# Building an antibody interface on a bacterial cupin, one swap at a time

The antibody in this design run covers a patch of its target where greasy and charged side chains sit close together. Strands and loops form most of the patch, and a helix contributes at one edge. The target is a cupin type-2 domain-containing protein from bacteria, and the binder is an antibody Fv, a heavy-chain and a light-chain variable domain.

The structures are computed, and so are the outcomes: each effect reported here rests on a structure prediction model's score for the interface, not on a measurement. Whether any of these designs really binds is unknown.

Target sequence: MQQPDSSAVVRLGGIELTFLVDETQGSGDLVIFEFLVQPGARVPEPHYHRAVDEFVYGLEGTLTSTVNGEAHELKAGESLMIPRGVKHHHANLHDAPAKALVTLNPGSIGKRYFEEVREAMSDGPPDRTRIIEIMARYELVVL

Starting design: VH: QVQLLESGAELARPGASVKLSCKASGYTFTDFDMQWVRQRPGQGLEWIGAIDPKIGKARYSQKFKGKATLTADTSSSTASMQLSSLASEDSAVYYCARDDPEGFYWGQGTSVTVSS VL: DIQMTQSPSSLSASLGGKVTITCKANQDIFFSLAWYQHKPGKGPRLLIYYADLLQSGISSRFSGSGSGRDYSFSISNLEPEDAATYYCLQEFLYPYTFGGGTKLEIK

The predicted pose of the binder on its target:
Amino acid sequence: MQQPDSSAVVRLGGIELTFLVDETQGSGDLVIFEFLVQPGARVPEPHYHRAVDEFVYGLEGTLTSTVNGEAHELKAGESLMIPRGVKHHHANLHDAPAKALVTLNPGSIGKRYFEEVREAMSDGPPDRTRIIEIMARYELVVL
Amino acid sequence: QVQLLESGAELARPGASVKLSCKASGYTFTDFDMQWVRQRPGQGLEWIGAIDPKIGKARYSQKFKGKATLTADTSSSTASMQLSSLASEDSAVYYCARDDPEGFYWGQGTSVTVSS
Amino acid sequence: DIQMTQSPSSLSASLGGKVTITCKANQDIFFSLAWYQHKPGKGPRLLIYYADLLQSGISSRFSGSGSGRDYSFSISNLEPEDAATYYCLQEFLYPYTFGGGTKLEIK
């Protein structure tokens, strides 16, 4: 049984990712993290993944997920399958924290990607161009 | 290179229907939604609707529900819009446009003229 | 549905000057906003996408900014060719919506 240590946690302002499986484990084809979003937290811009499927399972609160131009209120026990190529965005538009389990297949968008975003934010909010450039290297395509 | 080739100009009588086509090339047709936009003479741009060509699901502006019907034929890489019950208010230039990470790629426009 | 309020509806400016056009959404659109130039007899021309990214081949005299609900577009060092109608378009949620347009005249 694995339990995450402090090195498994990536914090991005009002967002916290706790990696249960990262891309260095197993075959590298699977990344799994808990995604905690505080009310009003700044979140990644709308995008799609060129090569990576995303599955989202609600754990606590309500996450507002926009998928292919349509909004969904994801509550505990509910799920969304977001195939590669599909534009999506997650936000917490409610007054309580929202938490979801996120699975990425394959693991090419993994812990390292989020660590690069965190490094880019180390001196305050970064230039959007820099964030978009990081996203592009991991094949997250903004729309 | 990406191209959207729209069908030719249409002249129609009130009450008729027309079908406009938009043939796509230079990309994988099913990867992006196809958008439809119009401009009436002296008016602004109006978004009509979009179709997901992979699954055939269309979305419409409320104004165009019942007026426009969007379809896609993946075997010919062609999106189509049927306009029904034409009225003089439907005289406009109609554009197809593909979504893109850097905004829309536009067709050249199709003129529709409705006159009695 | 998301409503886009574009201001002003028209303006006149002198060669070499600068103009600024705004679009306000009735909800957050998370930078999913484009700016188009439209001239009679031609299809719309993309200038700015994702709120502030310049389209390839477009002069850096055009710029965009904003976040949340409030977005701006500017043209500096105005040239005669800039006379056109300009539109914002939100691409966050269907139905997509254009702003009402801004007709720019160059004196």

Residues are numbered sequentially along each chain, not by an antibody scheme. In the starting model, heavy-chain K57 and R59 formed salt bridges with target E70, while heavy-chain P101 packed against V141 and L143. The light chain covered the rest, with F30, F31, Y50 and F92 on a surface that included E45, P46, H89 and R128. Light-chain D52 paired with R128. This design was the first baseline.

## Heavy-chain P101→M

P101 sits in CDR-H3, where it packed on the target's V141 and L143. The swap put a longer, flexible, still hydrophobic side chain in place of a compact, rigid one.

The variant was a much poorer predicted binder, and the baseline stayed as it was. The model no longer placed the antibody with confidence, so there are no new contacts to read. One possible reason is that methionine's length and flexibility suit this spot less well than proline's compact shape.

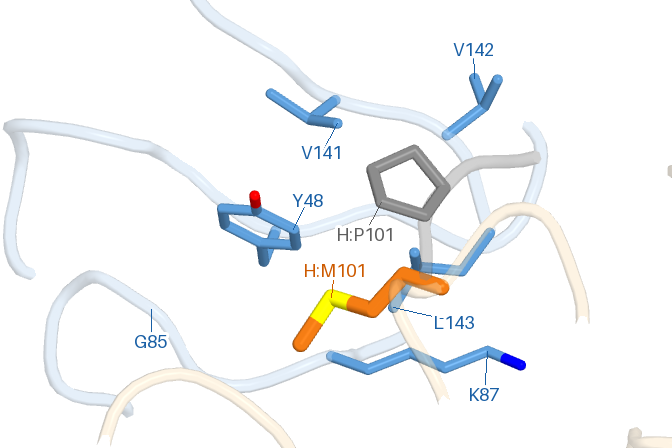
Heavy-chain P101→M laid onto the earlier design's pose, near target residues V141 and L143, with the old side chain in gray, the new one in orange and the target's residues in blue. These views use one predicted model apiece and draw its polar contacts as dashes; the text follows the consensus of the predictions, so the two can differ.

## Light-chain F30→D and L93→S

These two swaps were made together. F30, in CDR-L1, packed on P46 and H89. L93, in CDR-L3, packed on T66, E70 and A71. Both large hydrophobic side chains gave way to small polar ones, one of them charged.

Predicted binding was far weaker, and the baseline was kept. Again the model gave no reliable placement. Losing two hydrophobic contacts at once probably hurt, but the pair can't show which loss mattered more.

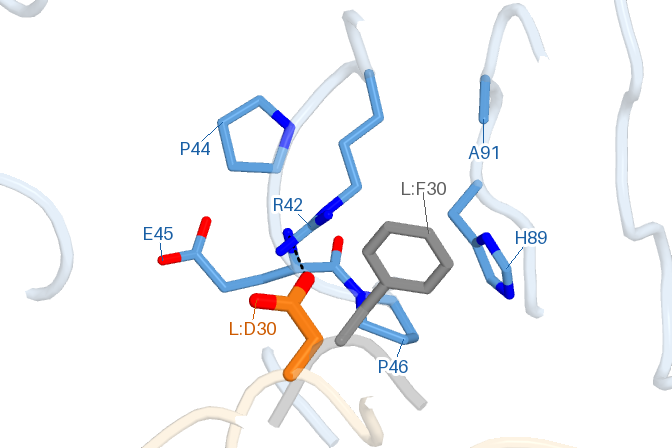
Light-chain F30→D near target residues P46, H89 and A91.

## Heavy-chain R59→V and light-chain L53→V

Here one swap fell on each chain. In CDR-H2, R59 packed on E70 and made a salt bridge with it. In CDR-L2, L53 packed on I132. Valine removed the charge at the first position and only trimmed the side chain at the second.

This variant was also a much poorer predicted binder, with no trustworthy pose, and the baseline held. Losing the positive charge opposite E70 is the more drastic chemical change, but the two effects were not separated.

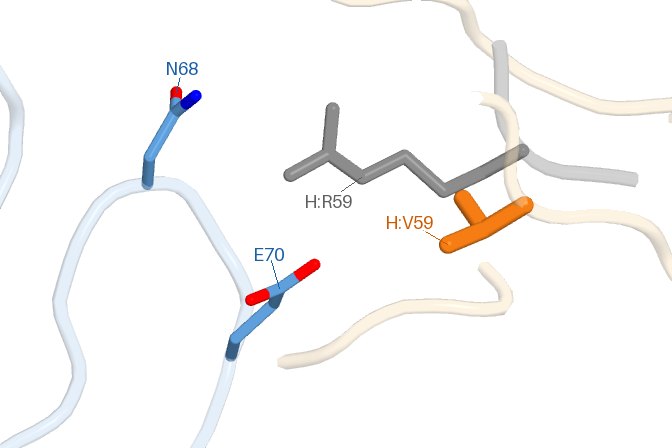
Heavy-chain R59→V near target residues N68 and E70.

## Light-chain F31→Y and F92→E

Two light-chain phenylalanines changed together. F31, in CDR-L1, packed on E45 and R128. F92, in CDR-L3, packed on P46, T66 and H89. Tyrosine kept the ring and added a hydroxyl; glutamate replaced a ring with a negative charge.

The double variant was a better predicted binder and became the new baseline. Y31 kept the old packing, while E92 formed H-bonds to T66 and H89 and still packed on H89. Nearby, light-chain D28 gained a salt bridge with R42 and F30 reached A91, though L93 lost T66. The new polar contacts may explain the gain, but the credit can't be divided between the swaps.

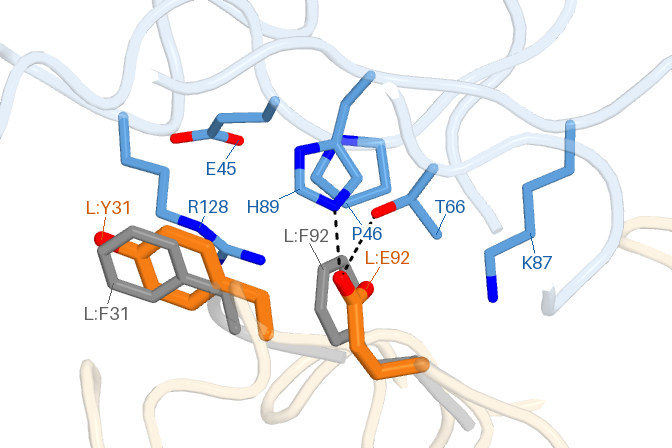
Light-chain F31→Y and F92→E near target residues E45, T66, H89 and R128.

## Heavy-chain D33→A

D33, in CDR-H1, sat near N68 with only a marginal contact. Alanine removed its charge and nearly all of its side chain.

Predicted binding was about the same, so the baseline was unchanged. A33 had no lasting contact with the target, and heavy-chain P101 lost its packing on V141. Little was at stake at position 33 in this model, which fits the flat result.

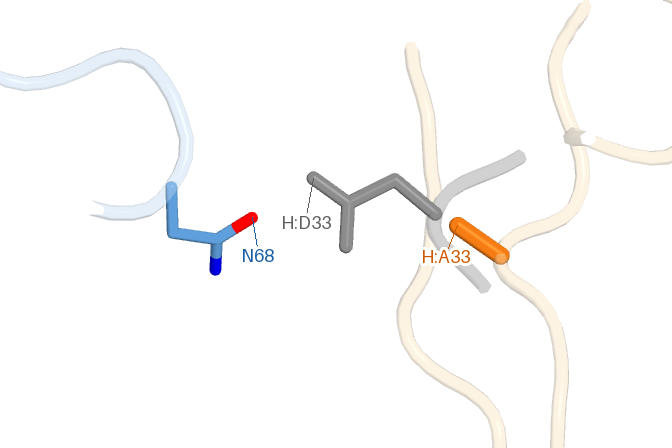
Heavy-chain D33→A near target residue N68.

## Light-chain D52→F

D52, in CDR-L2, made a salt bridge with R128. Phenylalanine exchanged that charge for a large aromatic ring.

The outcome was level with the baseline, which stayed in place. The pose shifted: F52 packed on E45, R128 and I132, and light-chain Y49 formed an H-bond to the backbone of V142. In return, heavy-chain P101 lost V141 and L143. The new packing may have made up for the lost salt bridge and the contacts given up elsewhere.

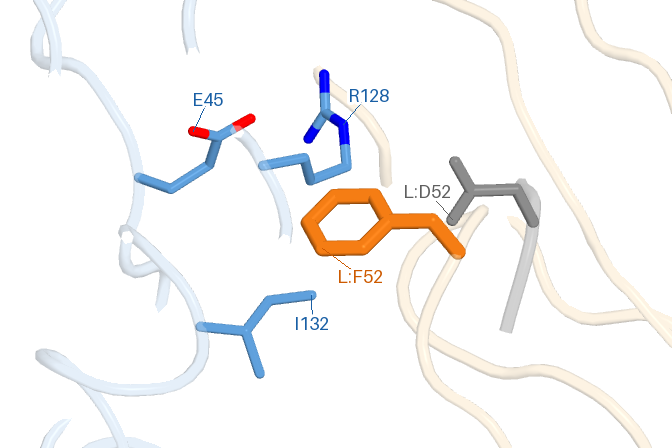
Light-chain D52→F near target residues E45, R128 and I132.

## Light-chain E91→R

E91, in CDR-L3, made an H-bond to K87 through its backbone. Arginine reversed the side chain's charge beside that lysine.

This was a poorer predicted binder, and the baseline was retained. The backbone H-bond survived, but two positive charges now sat close together. That repulsion is a likely reason for the drop, even though light-chain Y49 gained packing on L143 and Y96 an H-bond to K87.

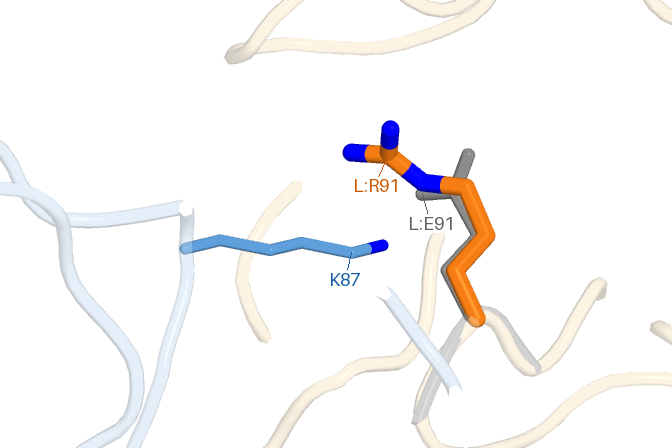
Light-chain E91→R near target residue K87.

## Heavy-chain D52→S

Heavy-chain D52, in CDR-H2, is a different residue from light-chain D52. It lay close to N68 but made only a slight contact. Serine is smaller and uncharged, yet still polar.

Predicted binding hardly changed, and the baseline carried on. S52 made the same slight contact with N68, so the model gave little reason to expect a difference.

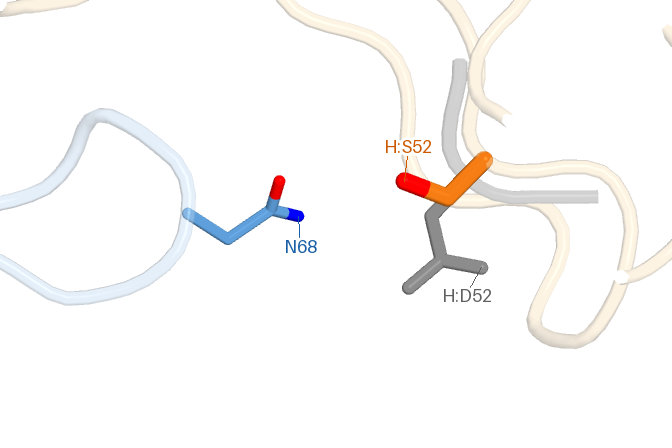
Heavy-chain D52→S near target residue N68.

## Light-chain E91→Y

This swap returned to position 91, where the baseline still had glutamate and its backbone H-bond to K87. Tyrosine brought a neutral aromatic ring with a hydroxyl at its tip.

The variant was a better predicted binder and became the new baseline. Y91 kept the backbone H-bond, packed on L143 and used its side chain to form an H-bond to that residue's backbone. Light-chain Y49 also packed on L143. A side chain that offers both a greasy face and a polar group seems to suit this spot.

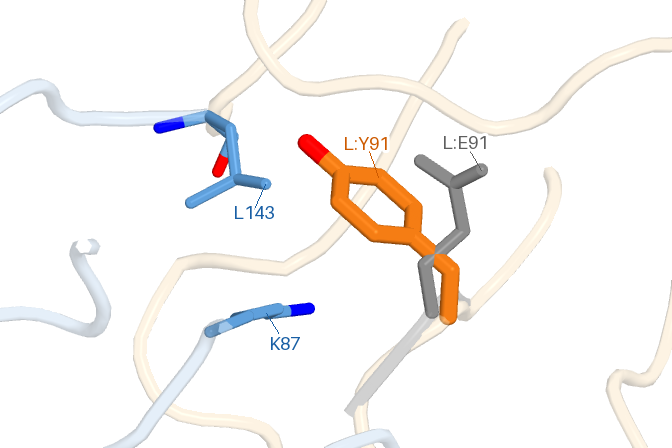
Light-chain E91→Y near target residues K87 and L143.

## Light-chain Y91→F

The next variant removed only the hydroxyl from the new tyrosine, leaving the ring. Y91 had been packing on L143 and making H-bonds to the backbone of L143 and, through its own backbone, to K87.

Predicted binding became far weaker, so Y91 stayed. F91 kept only the backbone H-bond to K87. Farther away, the model lost a salt bridge between heavy-chain E102 and R50, along with an H-bond from light-chain S32 to K87. The missing hydroxyl probably matters, though these wider losses may account for part of the large drop.

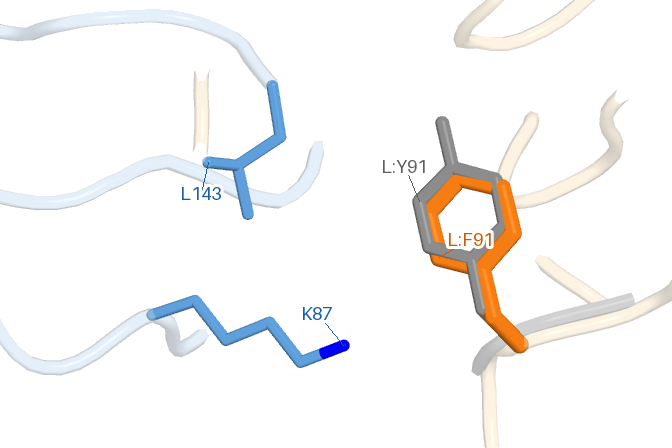
Light-chain Y91→F near target residues K87 and L143.

## Light-chain E92→L

E92 made H-bonds to T66 and H89 and packed on H89. Leucine is similar in size but cannot make those side-chain H-bonds.

This was a poorer predicted binder, and the baseline kept its glutamate. L92 packed on T66 alone. Light-chain L93 regained T66, but F30 lost A91 and S32 lost its H-bond to K87. Losing the polar contacts is the likeliest reason.

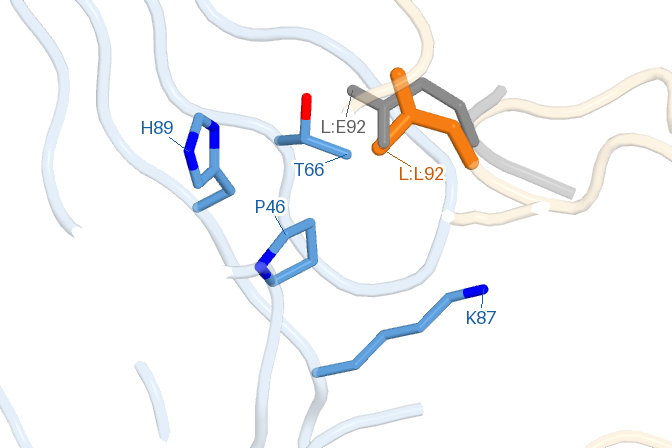
Light-chain E92→L near target residues T66 and H89.

## Light-chain Y50→A

Y50, in CDR-L2, looked well used. It packed on E45, P46, I132, V142 and L143, its side chain made an H-bond to the backbone of P46, and its own backbone made one to R128. Alanine cut the side chain to a stub.

The variant was a better predicted binder and became the new baseline. A50 kept only the backbone H-bond to R128, while light-chain L53 gained packing on V142 and Y91 on K87. Those gains look small beside what was lost, so the contacts don't really explain the result.

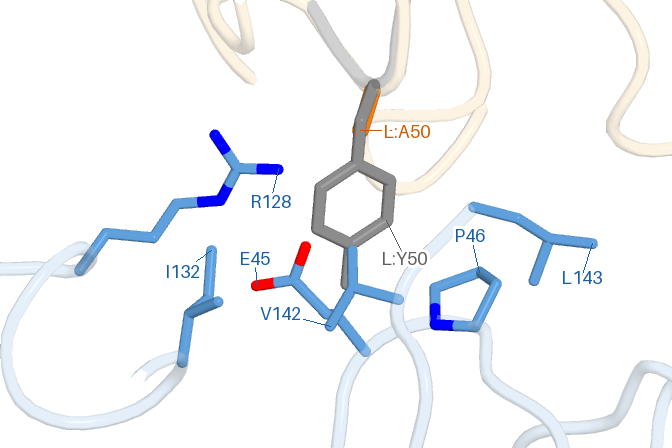
Light-chain Y50→A near target residues E45, P46, R128, I132, V142 and L143.

## Light-chain Y31→T

Y31 packed on E45 and R128. Threonine gave up the ring for a small side chain with a hydroxyl.

Predicted binding was essentially level, and the baseline stayed. T31 formed H-bonds to both E45 and R128 and still packed on R128. Those polar contacts may have offset the lost aromatic surface.

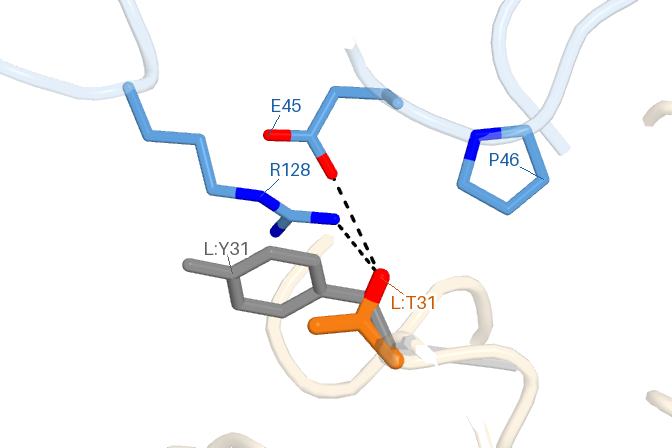
Light-chain Y31→T near target residues E45 and R128.

## Light-chain D52→R

D52 still made its salt bridge with R128. Arginine reversed the charge at that position.

This was a much poorer predicted binder, and D52 was kept. R52 found a salt bridge with E45, but it also packed against R128, setting two positive charges side by side. That clash of like charges is a plausible reason for the large drop.

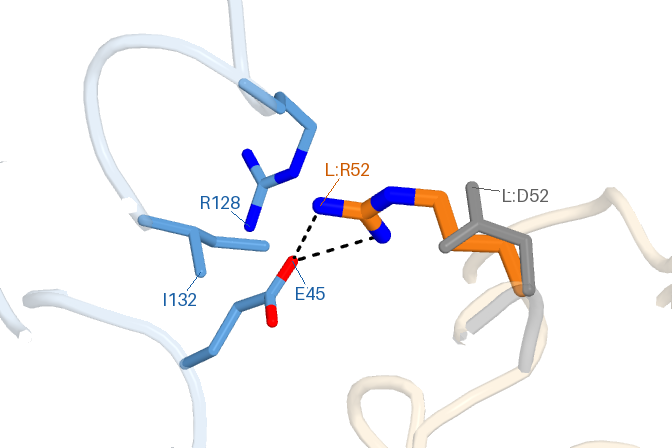
Light-chain D52→R near target residues E45 and R128.

## Heavy-chain P101→Y and light-chain L93→Y

In the baseline, P101 packed on Y48, V141 and L143, and L93 packed on E70 and A71. Both became tyrosine, a much bulkier side chain with a hydroxyl.

Predicted binding was far weaker, and the baseline stood. Y101 packed on Y48, G85 and L143 and formed an H-bond to the backbone of G85, but lost V141. Y93 moved its packing to T66. The added bulk may have disturbed the fit, though the swaps can't be judged separately here.

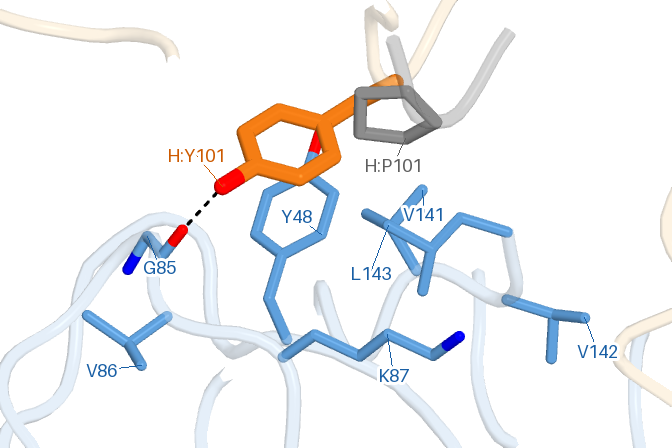
Heavy-chain P101→Y near target residues Y48, G85, V141 and L143.

## Heavy-chain D33→I and P101→Y

The same tyrosine at 101 was now paired with a swap at D33, which by this stage made an H-bond to N68. Isoleucine is greasy and cannot make that bond with its side chain.

The pair was a poorer predicted binder, so the baseline was left unchanged. I33 made only slight contact with N68, and Y101 made the same contacts as in the previous variant. Light-chain S32 also lost its H-bond to K87. The lost H-bond at N68 may have contributed, but the pairing hides each swap's share.

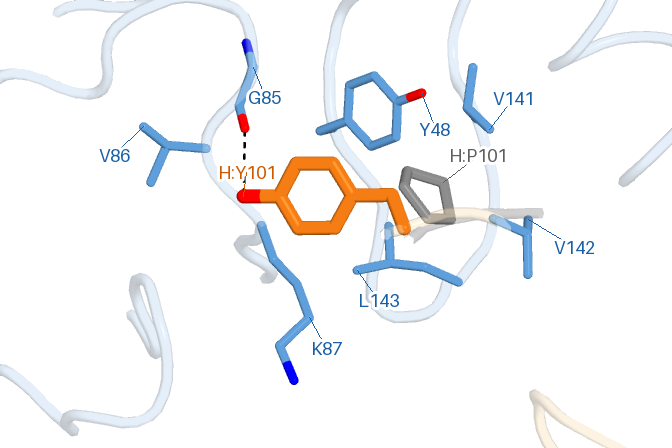
Heavy-chain P101→Y near target residues Y48, G85, V141 and L143.

## The final design

The best predicted binder was the baseline set by light-chain Y50→A. It carries four light-chain swaps from the start: F31→Y, Y50→A, E91→Y and F92→E. It was a far better predicted binder than the starting design, with a confidently modelled interface.

Final design: VH: QVQLLESGAELARPGASVKLSCKASGYTFTDFDMQWVRQRPGQGLEWIGAIDPKIGKARYSQKFKGKATLTADTSSSTASMQLSSLASEDSAVYYCARDDPEGFYWGQGTSVTVSS VL: DIQMTQSPSSLSASLGGKVTITCKANQDIFYSLAWYQHKPGKGPRLLIYAADLLQSGISSRFSGSGSGRDYSFSISNLEPEDAATYYCLQYELYPYTFGGGTKLEIK

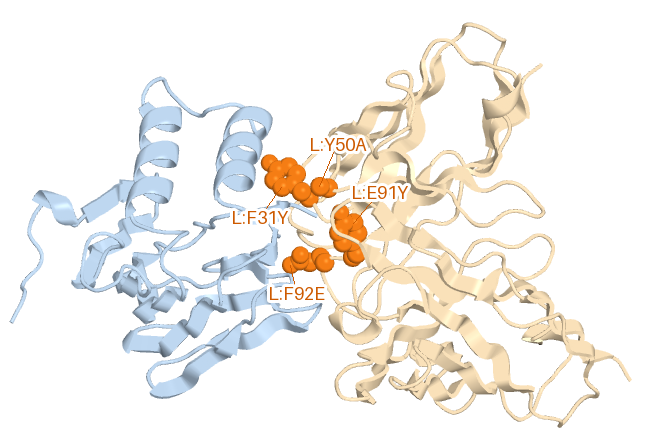
The whole final complex, with the target in pale blue, the binder in pale orange and the side chains that differ from the start as orange spheres.

## What this target wants from a binder

The predictions favor matching the target's charges. Light-chain 52 faces R128, where aspartate or a large aromatic did equally well but arginine did badly. Light-chain 91 lies beside K87 and L143 and favors tyrosine, with its ring and hydroxyl together; arginine and phenylalanine both fell short. On the heavy chain, K57 and R59 pair with E70. K57 was never varied, and R59 was changed only alongside another residue, so keeping both is a sensible default, not a tested rule.

Light-chain 92 favors glutamate over leucine near T66 and H89. Light-chain 31 accepts tyrosine or threonine beside E45 and R128, and light-chain 50 favors a small alanine.

Heavy-chain 101 is best left as proline against Y48, V141 and L143: methionine did badly alone, and tyrosine did poorly in both pairings. Light-chain F30 and L93 are also worth keeping as hydrophobic contacts, though they too were tested only in combinations. Near N68, heavy-chain 33 and 52 tolerated small side chains, while a greasy one at 33 remains doubtful.

Above all, the predictions advise against placing positive charge next to K87 or R128, and against judging a residue by its number of contacts alone.